Editing a nanobody against the sulfurtransferase TusA

The target was TusA, a small bacterial sulfur-carrier protein. Its site covered part of a helix, the loop after it and the adjoining beta strand.

Target sequence: MKQLELDARRLLCPLPVIKTQNKVAELSSGDLLKVICTDPGALSDIPAWARIHGHQIVESVEEGDEITITVRVGA

Starting nanobody: EVQLVESGGGLVQPGGSLRLSCTTSTSFRKVKDMGWYRQAPGKQRELVASIDRGGSTVYADSMKGRFTISRDNARNTVFLEMNNLTTEDTAVYYCNAYVAVTRRRSESYWGQGTQVTVSS

Here is the predicted structure of the unmutated complex.
């Protein structure tokens, strides 16, 4: 199981979800990807994308201007 | 801490049906989405179906219209109706909920699983 970070700060939707999708394609089932965003639209877009594609959202946390969404890669 | 309790698993013959239930310890107002996943021996956990707060559903392609997810908000319960079961559906079925624990933090929770066995 790998844990990686993806910096998607200062990107506007749909770019954070697109970058997340591209990075996840390089990962294996069970890997964790922590996506760091600043566009509040990511709070809706990334979980919706994950649901459709069978990935799991482990958590989301908002601190100041930053949003961190942790995705567990599905099969 | 949010607790999820699955029930409804068991032994069933091929072609049969089961209905799984998952009850949360928290109000559905806090639940962003819920879903069912399954894991067969030696395989990875995979999505079966999910449902969001608005009732929008997603199903894995392999379910082929045989499974239906639904929710009962008054009972804090989500259901999975499984029809026309085959031996390939044998697995432990897990409930998952993605919950707003504070206004700025959301987390996923898993049940302990319920065994479904399809066998002659």
């Amino acid at each position: 199981m790998k844990q990686l970070e993806l910096d998607a700060r200062r990107l506007l939707c749909p770019l954070p979800v697109i970058k997340t999708q591209n990075k996840v394609a390089e990962l294996s089932s069970g890997d964790l990807l922590k996506v760091i965003c600043t566009d509040p639209g990511a709070l809706s877009d990334i979980p919706a994308w994950a649901r459709i594609h069978g990935h799991q959202i482990v958590e989301s946390v908002e601190e100041g201007d930053e949003i961190t969404i942790t995705v567990r890669v599905g099969a | 801490e949010v607790q999820l309790v699955e029930s409804g698993g068991g032994l069933v013959q091929p072609g049969g049906s089961l209905r799984l239930s998952c009850t949360t310890s928290t109000s559905f107002r806090k639940v962003k989405d819920m879903g069912w996943y399954r894991q067969a021996p030696g395989k990875q956990r995979e999505l079966v179906a999910s449902i969001d707060r608005g009732g929008s559903t997603v199903y894995a392609d392999s379910m082929k219209g045989r499974f239906t997810i639904s929710r009962d908000n008054a009972r804090n319960t989500v259901f999975l109706e499984m029809n026309n079961l085959t031996t390939e559906d044998t697995a432990v079925y897990y409930c998952n909920a993605y919950v707003a624990v504070t206004r700025r933090r959301s987390e996923s929770y898993w049940g302990q699983g319920t065994q479904v066995t399809v066998s002659s």

Every structure and every effect on binding described here was computed, not measured. Numbering runs sequentially along each chain, not by an antibody scheme. Each round was made on the best design so far, called the reference.

At the start, the binder's CDR1 and CDR2 gathered around Arg51 on the target helix, while CDR3 ran along the target strand from Gln56 to Glu62.

In round 1, when S50N/Y98F/S106N was introduced, the predicted verdict for binding was impairment. In CDR2, Asn50 still lay against target Arg51. In CDR3, Asn106 added a hydrogen bond to target Ser60, while Phe98 kept its contact with target Ile57 but lost the tyrosine's contact with Pro47 and hydrogen bond to Ser60. The missing hydroxyl was a plausible culprit, though the edits were not separated. The set was dropped.

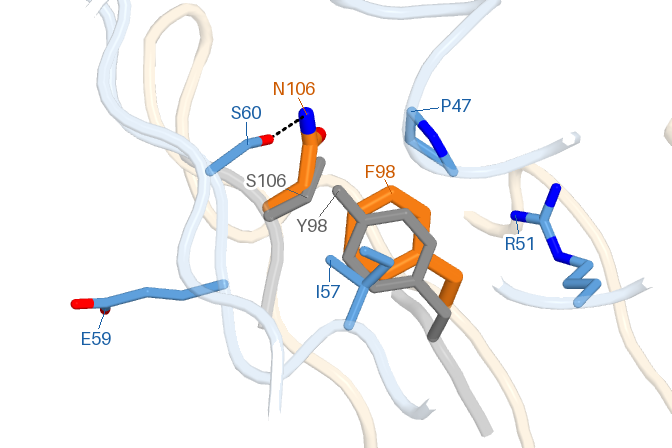
Y98F and S106N near target Pro47, Ile57 and Ser60, with old side chains gray, new ones orange and target residues blue. Each close-up shows one of several predicted models, with close polar atoms joined by dashes; the discussion ignores those that don't recur across predictions.

In round 2, S108L was compared with the reference, and its predicted binding was judged far worse. Ser108 in CDR3 had hydrogen-bonded to target Gln56 and the backbone of Ile57, and had both paired backbones with Val58 and rested against it. The variant could not be placed reliably. Leucine has no hydroxyl and was probably too bulky so close to the strand.

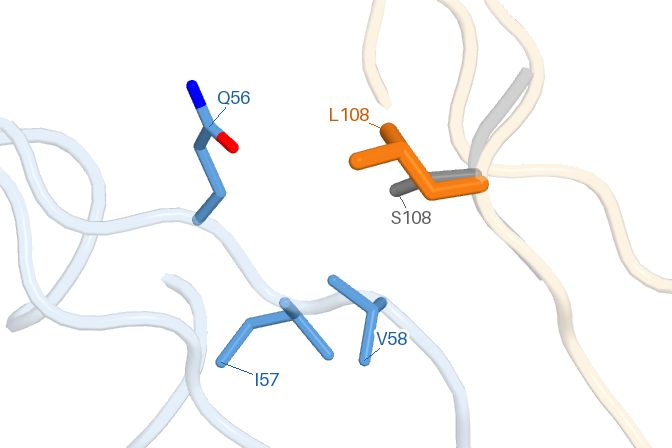
S108L beside target Gln56, Ile57 and Val58.

Upon S106N alone, in round 3, the complex was predicted to form about as readily, and the edit was not kept. Asparagine preserved the backbone pairing with target Ser60 and added a hydrogen bond to it, with no evident gain. This suggested that the loss in round 1 had involved the other edits.

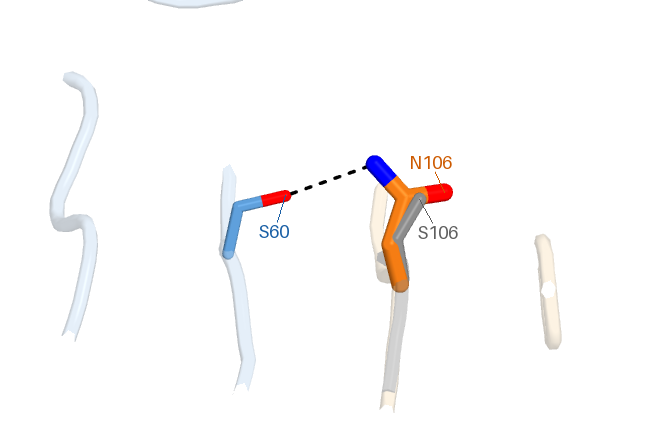
S106N beside target Ser60.

With the reference as the baseline, S50G lowered predicted affinity in round 4. Ser50 had rested against target Arg51, and the glycine variant had no dependable pose. Removing the side chain may have taken away that support or loosened the start of CDR2.

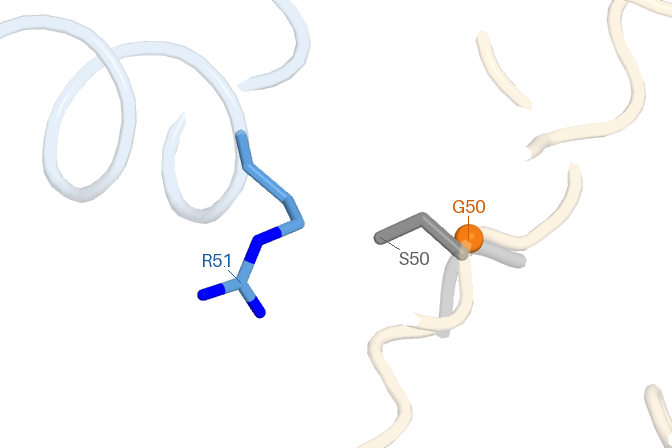
S50G beside target Arg51.

Round 5 checked D52G/R104G/E107Y in silico, and it looked like a downgrade. Binder Asp52 had formed a salt bridge with target Arg51, Arg104 had hydrogen-bonded to the target backbone at Glu62 and Gly64, and Glu107 had sat near the like charge of target Glu59. No trustworthy complex emerged. Stripping interacting side chains down to glycine seemed costly, but no single edit could be blamed.

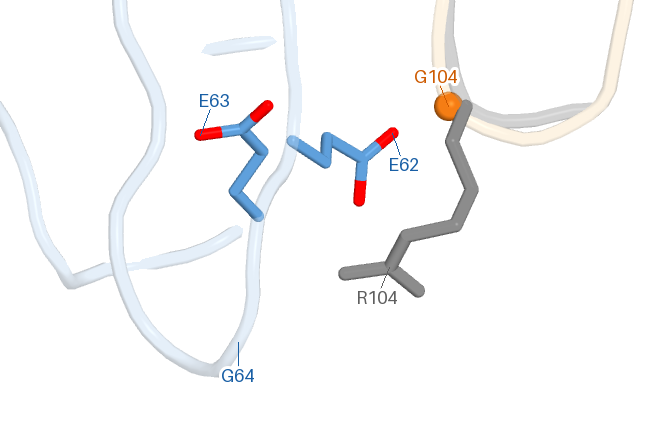
R104G beside target Glu62, Glu63 and Gly64.

In round 6, the I51K variant's modelled affinity probably sank below the reference. Binder Ile51 in CDR2 had only grazed the target's Arg51. Lysine made no lasting target contact, and binder Asp33 lost its contact with that arginine. The effect may have been indirect, with the new charge disturbing the neighbouring loops.

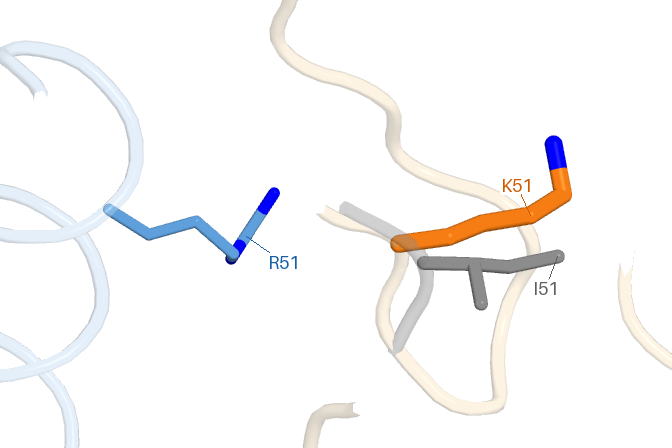
Binder edit I51K near target Arg51.

When S108D was introduced in round 7, the predicted verdict was severe impairment. The serine's bonds along target Gln56 to Val58 gave way to an uncertain pose. Since both a greasy and an acidic replacement had fared badly, the position appeared to need serine's small size and its ability to donate a hydrogen bond.

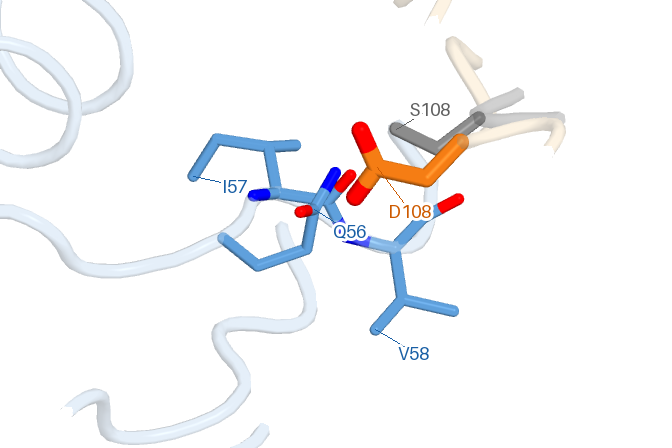
S108D laid onto the earlier design's pose, beside target Gln56, Ile57 and Val58.

Round 8 set R105S against the reference, and its computed binding was judged worse. Arg105 in CDR3 had made a salt bridge with target Glu59 and leaned on Val61. The variant's placement was unresolved, but a short, neutral serine was unlikely to replace either interaction. The starting design remained the reference.

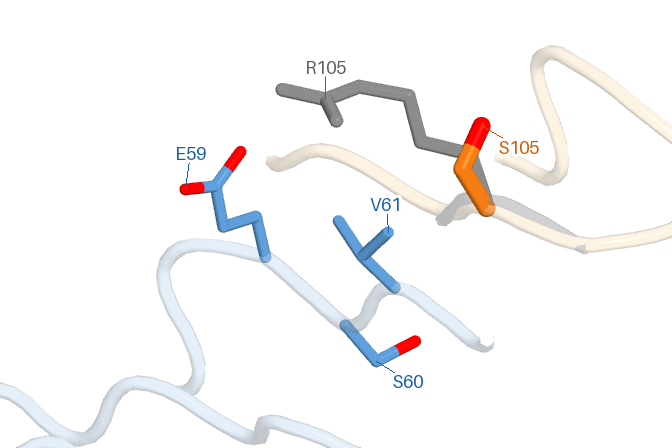
R105S beside target Glu59, Ser60 and Val61.

Upon N96L, in round 9, the complex was predicted to form more readily. Asn96, at the base of CDR3, had scarcely reached target Gln56, whereas leucine settled against it. A larger nonpolar surface probably suited the aliphatic part of the glutamine. This variant became the reference.

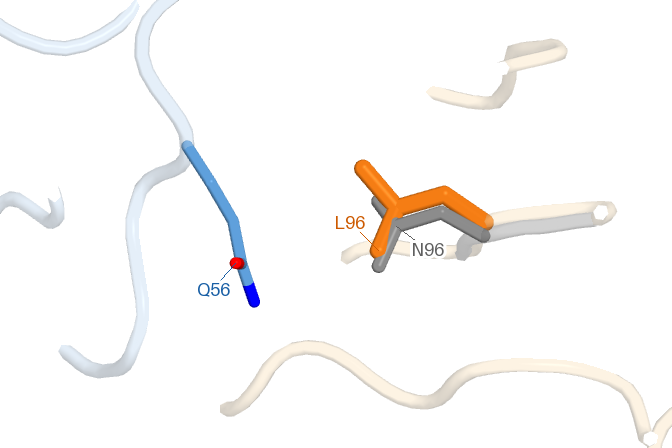
N96L beside target Gln56.

Against that new baseline, D33I/T57P/L96N raised predicted affinity in round 10. Ile33 in CDR1 lay against target Arg51 as aspartate had, and Pro57 in CDR2 only brushed it, like the threonine before. The restored Asn96 gave up leucine's contact with target Gln56. Elsewhere, binder Tyr37 now met that glutamine, Ser50 gained a backbone hydrogen bond to target Arg51, and Tyr98 reached target Glu59.

Isoleucine may have suited the arginine's hydrocarbon stem, and proline may have stiffened CDR2, but neither was tested alone. The whole set was carried forward, so Leu96 was gone.

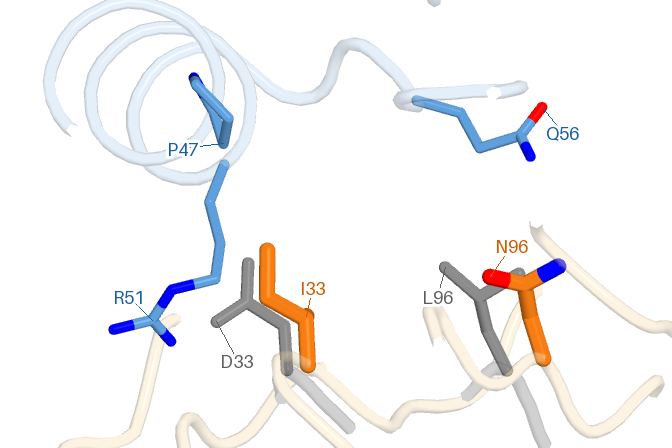
D33I and L96N with target Pro47, Arg51 and Gln56.

Checked in silico in round 11, P57D/N96S/Y98V looked like a major downgrade. Binder Pro57 and Asn96 had been marginal contacts, but Tyr98 had lain against target Ile57 and Glu59 and hydrogen-bonded to Ser60. The variant found no convincing position on the target. Valine's short reach was the obvious suspect, although the other edits could have contributed.

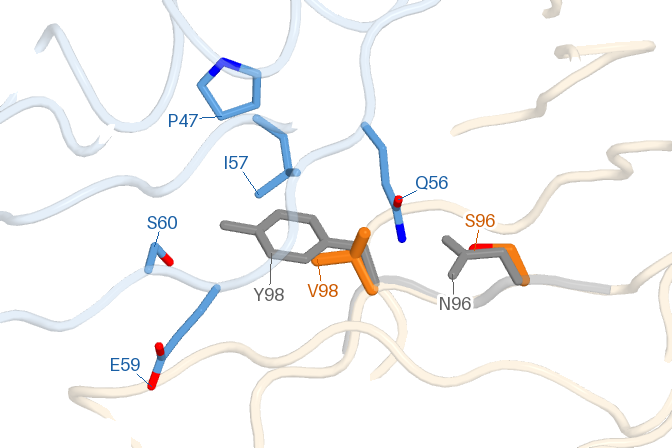
Y98V and N96S near target Pro47, Gln56, Ile57, Glu59 and Ser60.

In round 12, the Y98W variant's predicted affinity probably fell far below the reference. The tyrosine's contacts with the target strand could no longer be traced, because the pose was unreliable. Aromatic character alone was apparently insufficient: tryptophan is wider and cannot put a hydroxyl beside target Ser60.

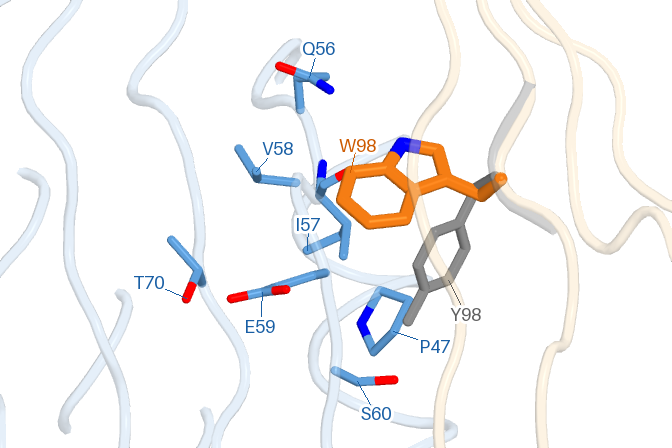
Y98W laid onto the earlier design's pose, near target Pro47, Ile57, Glu59 and Ser60.

When V58Y went in for round 13, the computed verdict for binding was a large impairment. Binder Val58 in CDR2 had nestled against Arg51 and Ile52 on the target helix. No credible complex was obtained with tyrosine, whose ring may have been too large for that space.

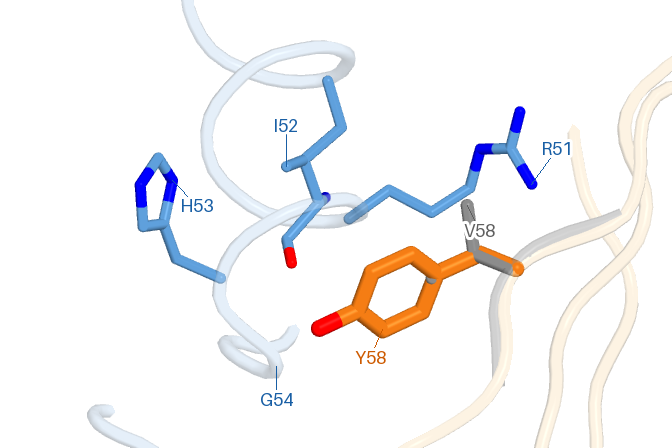
V58Y laid onto the earlier design's pose, beside target Arg51, Ile52, His53 and Gly54.

In round 14, R103W/R104K/R105K was weighed against the reference, and its predicted binding was judged far worse. In CDR3, Arg103 had hardly touched target Glu62, Arg104 had bonded to the target backbone at Glu62 and Gly64, and Arg105 had paired with target Glu59. The variant's pose was uncertain. Either lysine could not replace arginine's broad hydrogen-bonding group despite its charge, or the tryptophan upset the loop, or perhaps both.

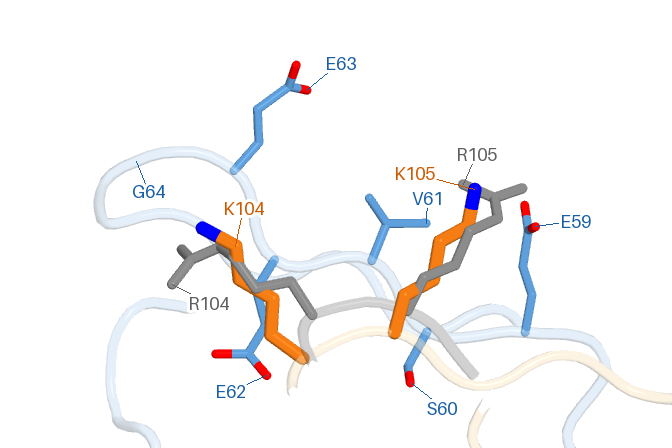
R104K and R105K laid onto the earlier design's pose, along target Glu59 to Gly64.

Upon E107V, in round 15, the modelled complex formed more readily. Glu107 in CDR3 had held a negative charge near target Glu59, while valine only skimmed target Val58 and Glu59. Binder Tyr98 also lost its contact with Glu59, so the gain probably came from relieving repulsion more than from new packing. This variant became the reference. The same charge had been removed in round 5, where the accompanying glycines may have masked any benefit.

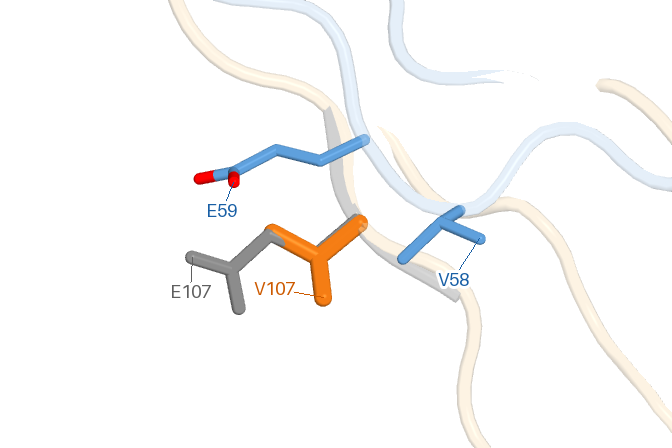
E107V beside target Val58 and Glu59.

Relative to this reference, I33E/D52E/P57T sharply lowered predicted affinity in round 16. Binder Glu33 still lay against target Arg51, but Glu52 lost the aspartate's salt bridge to it, and Thr57 had no consistent contact. Binder Ser50 also lost its hydrogen bonds to the arginine, and Tyr37 left target Gln56. Placement around Arg51 seemed to matter more than added negative charge, though the edits were not isolated.

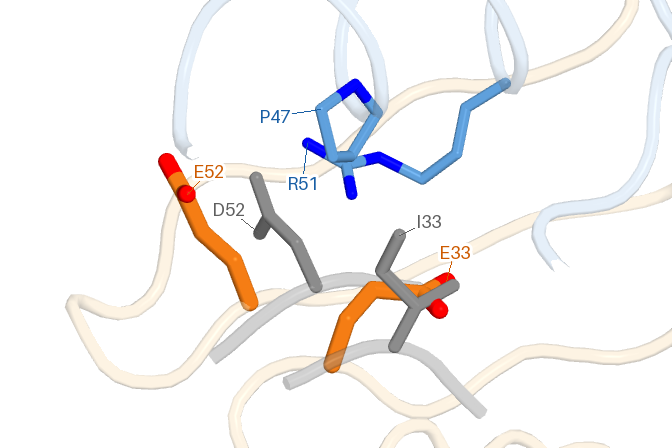
I33E and D52E near target Pro47 and Arg51.

Round 17 checked S50T in silico, and it looked like a step down. Threonine kept the serine's packing and hydrogen bonds with target Arg51, so the contacts did not explain the result. Serine stayed.

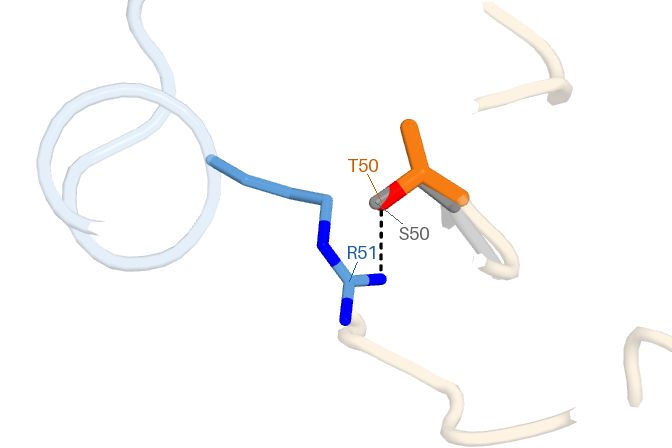
S50T beside target Arg51.

The best design overall was the one from round 15, carrying D33I/T57P/E107V. Its predicted binding was far better than that of the starting nanobody, and its interface was modelled with moderate confidence.

Final nanobody: EVQLVESGGGLVQPGGSLRLSCTTSTSFRKVKIMGWYRQAPGKQRELVASIDRGGSPVYADSMKGRFTISRDNARNTVFLEMNNLTTEDTAVYYCNAYVAVTRRRSVSYWGQGTQVTVSS

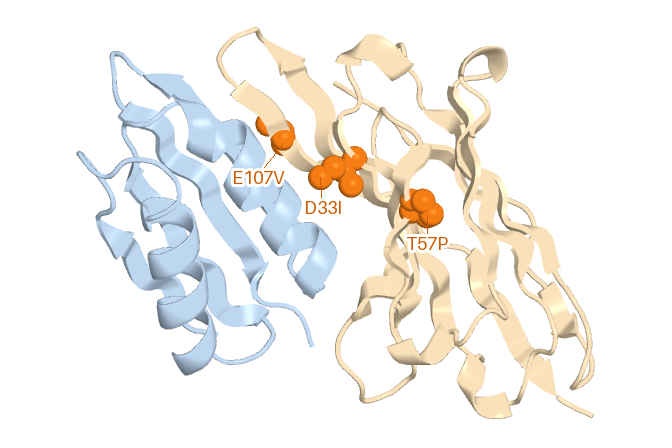
The whole final complex, with the target pale blue, the binder pale orange and the side chains that differ from the start as orange spheres.

Taken together, the predictions favored a binder that fitted closely around target Arg51, with serine at binder position 50, aspartate at 52 for the salt bridge and a compact valine at 58. Binder Ile33 and Pro57 were favored as part of a set, and Ile51 was preferred to lysine.

Along the target strand, they favored backbone pairing through binder positions 104, 106 and 108. Position 106 accepted serine or asparagine, whereas 108 strongly preferred serine. Tyr98 offered a ring and hydroxyl that suited target Ile57 and Ser60, and the binder's Arg104 and Arg105 suited the acidic stretch, with a neutral valine at 107. The things to avoid, by these predictions, were a negative charge facing target Glu59, extra bulk at binder positions 58, 98 and 108, and trimming the side chains that met target Arg51 and Glu59.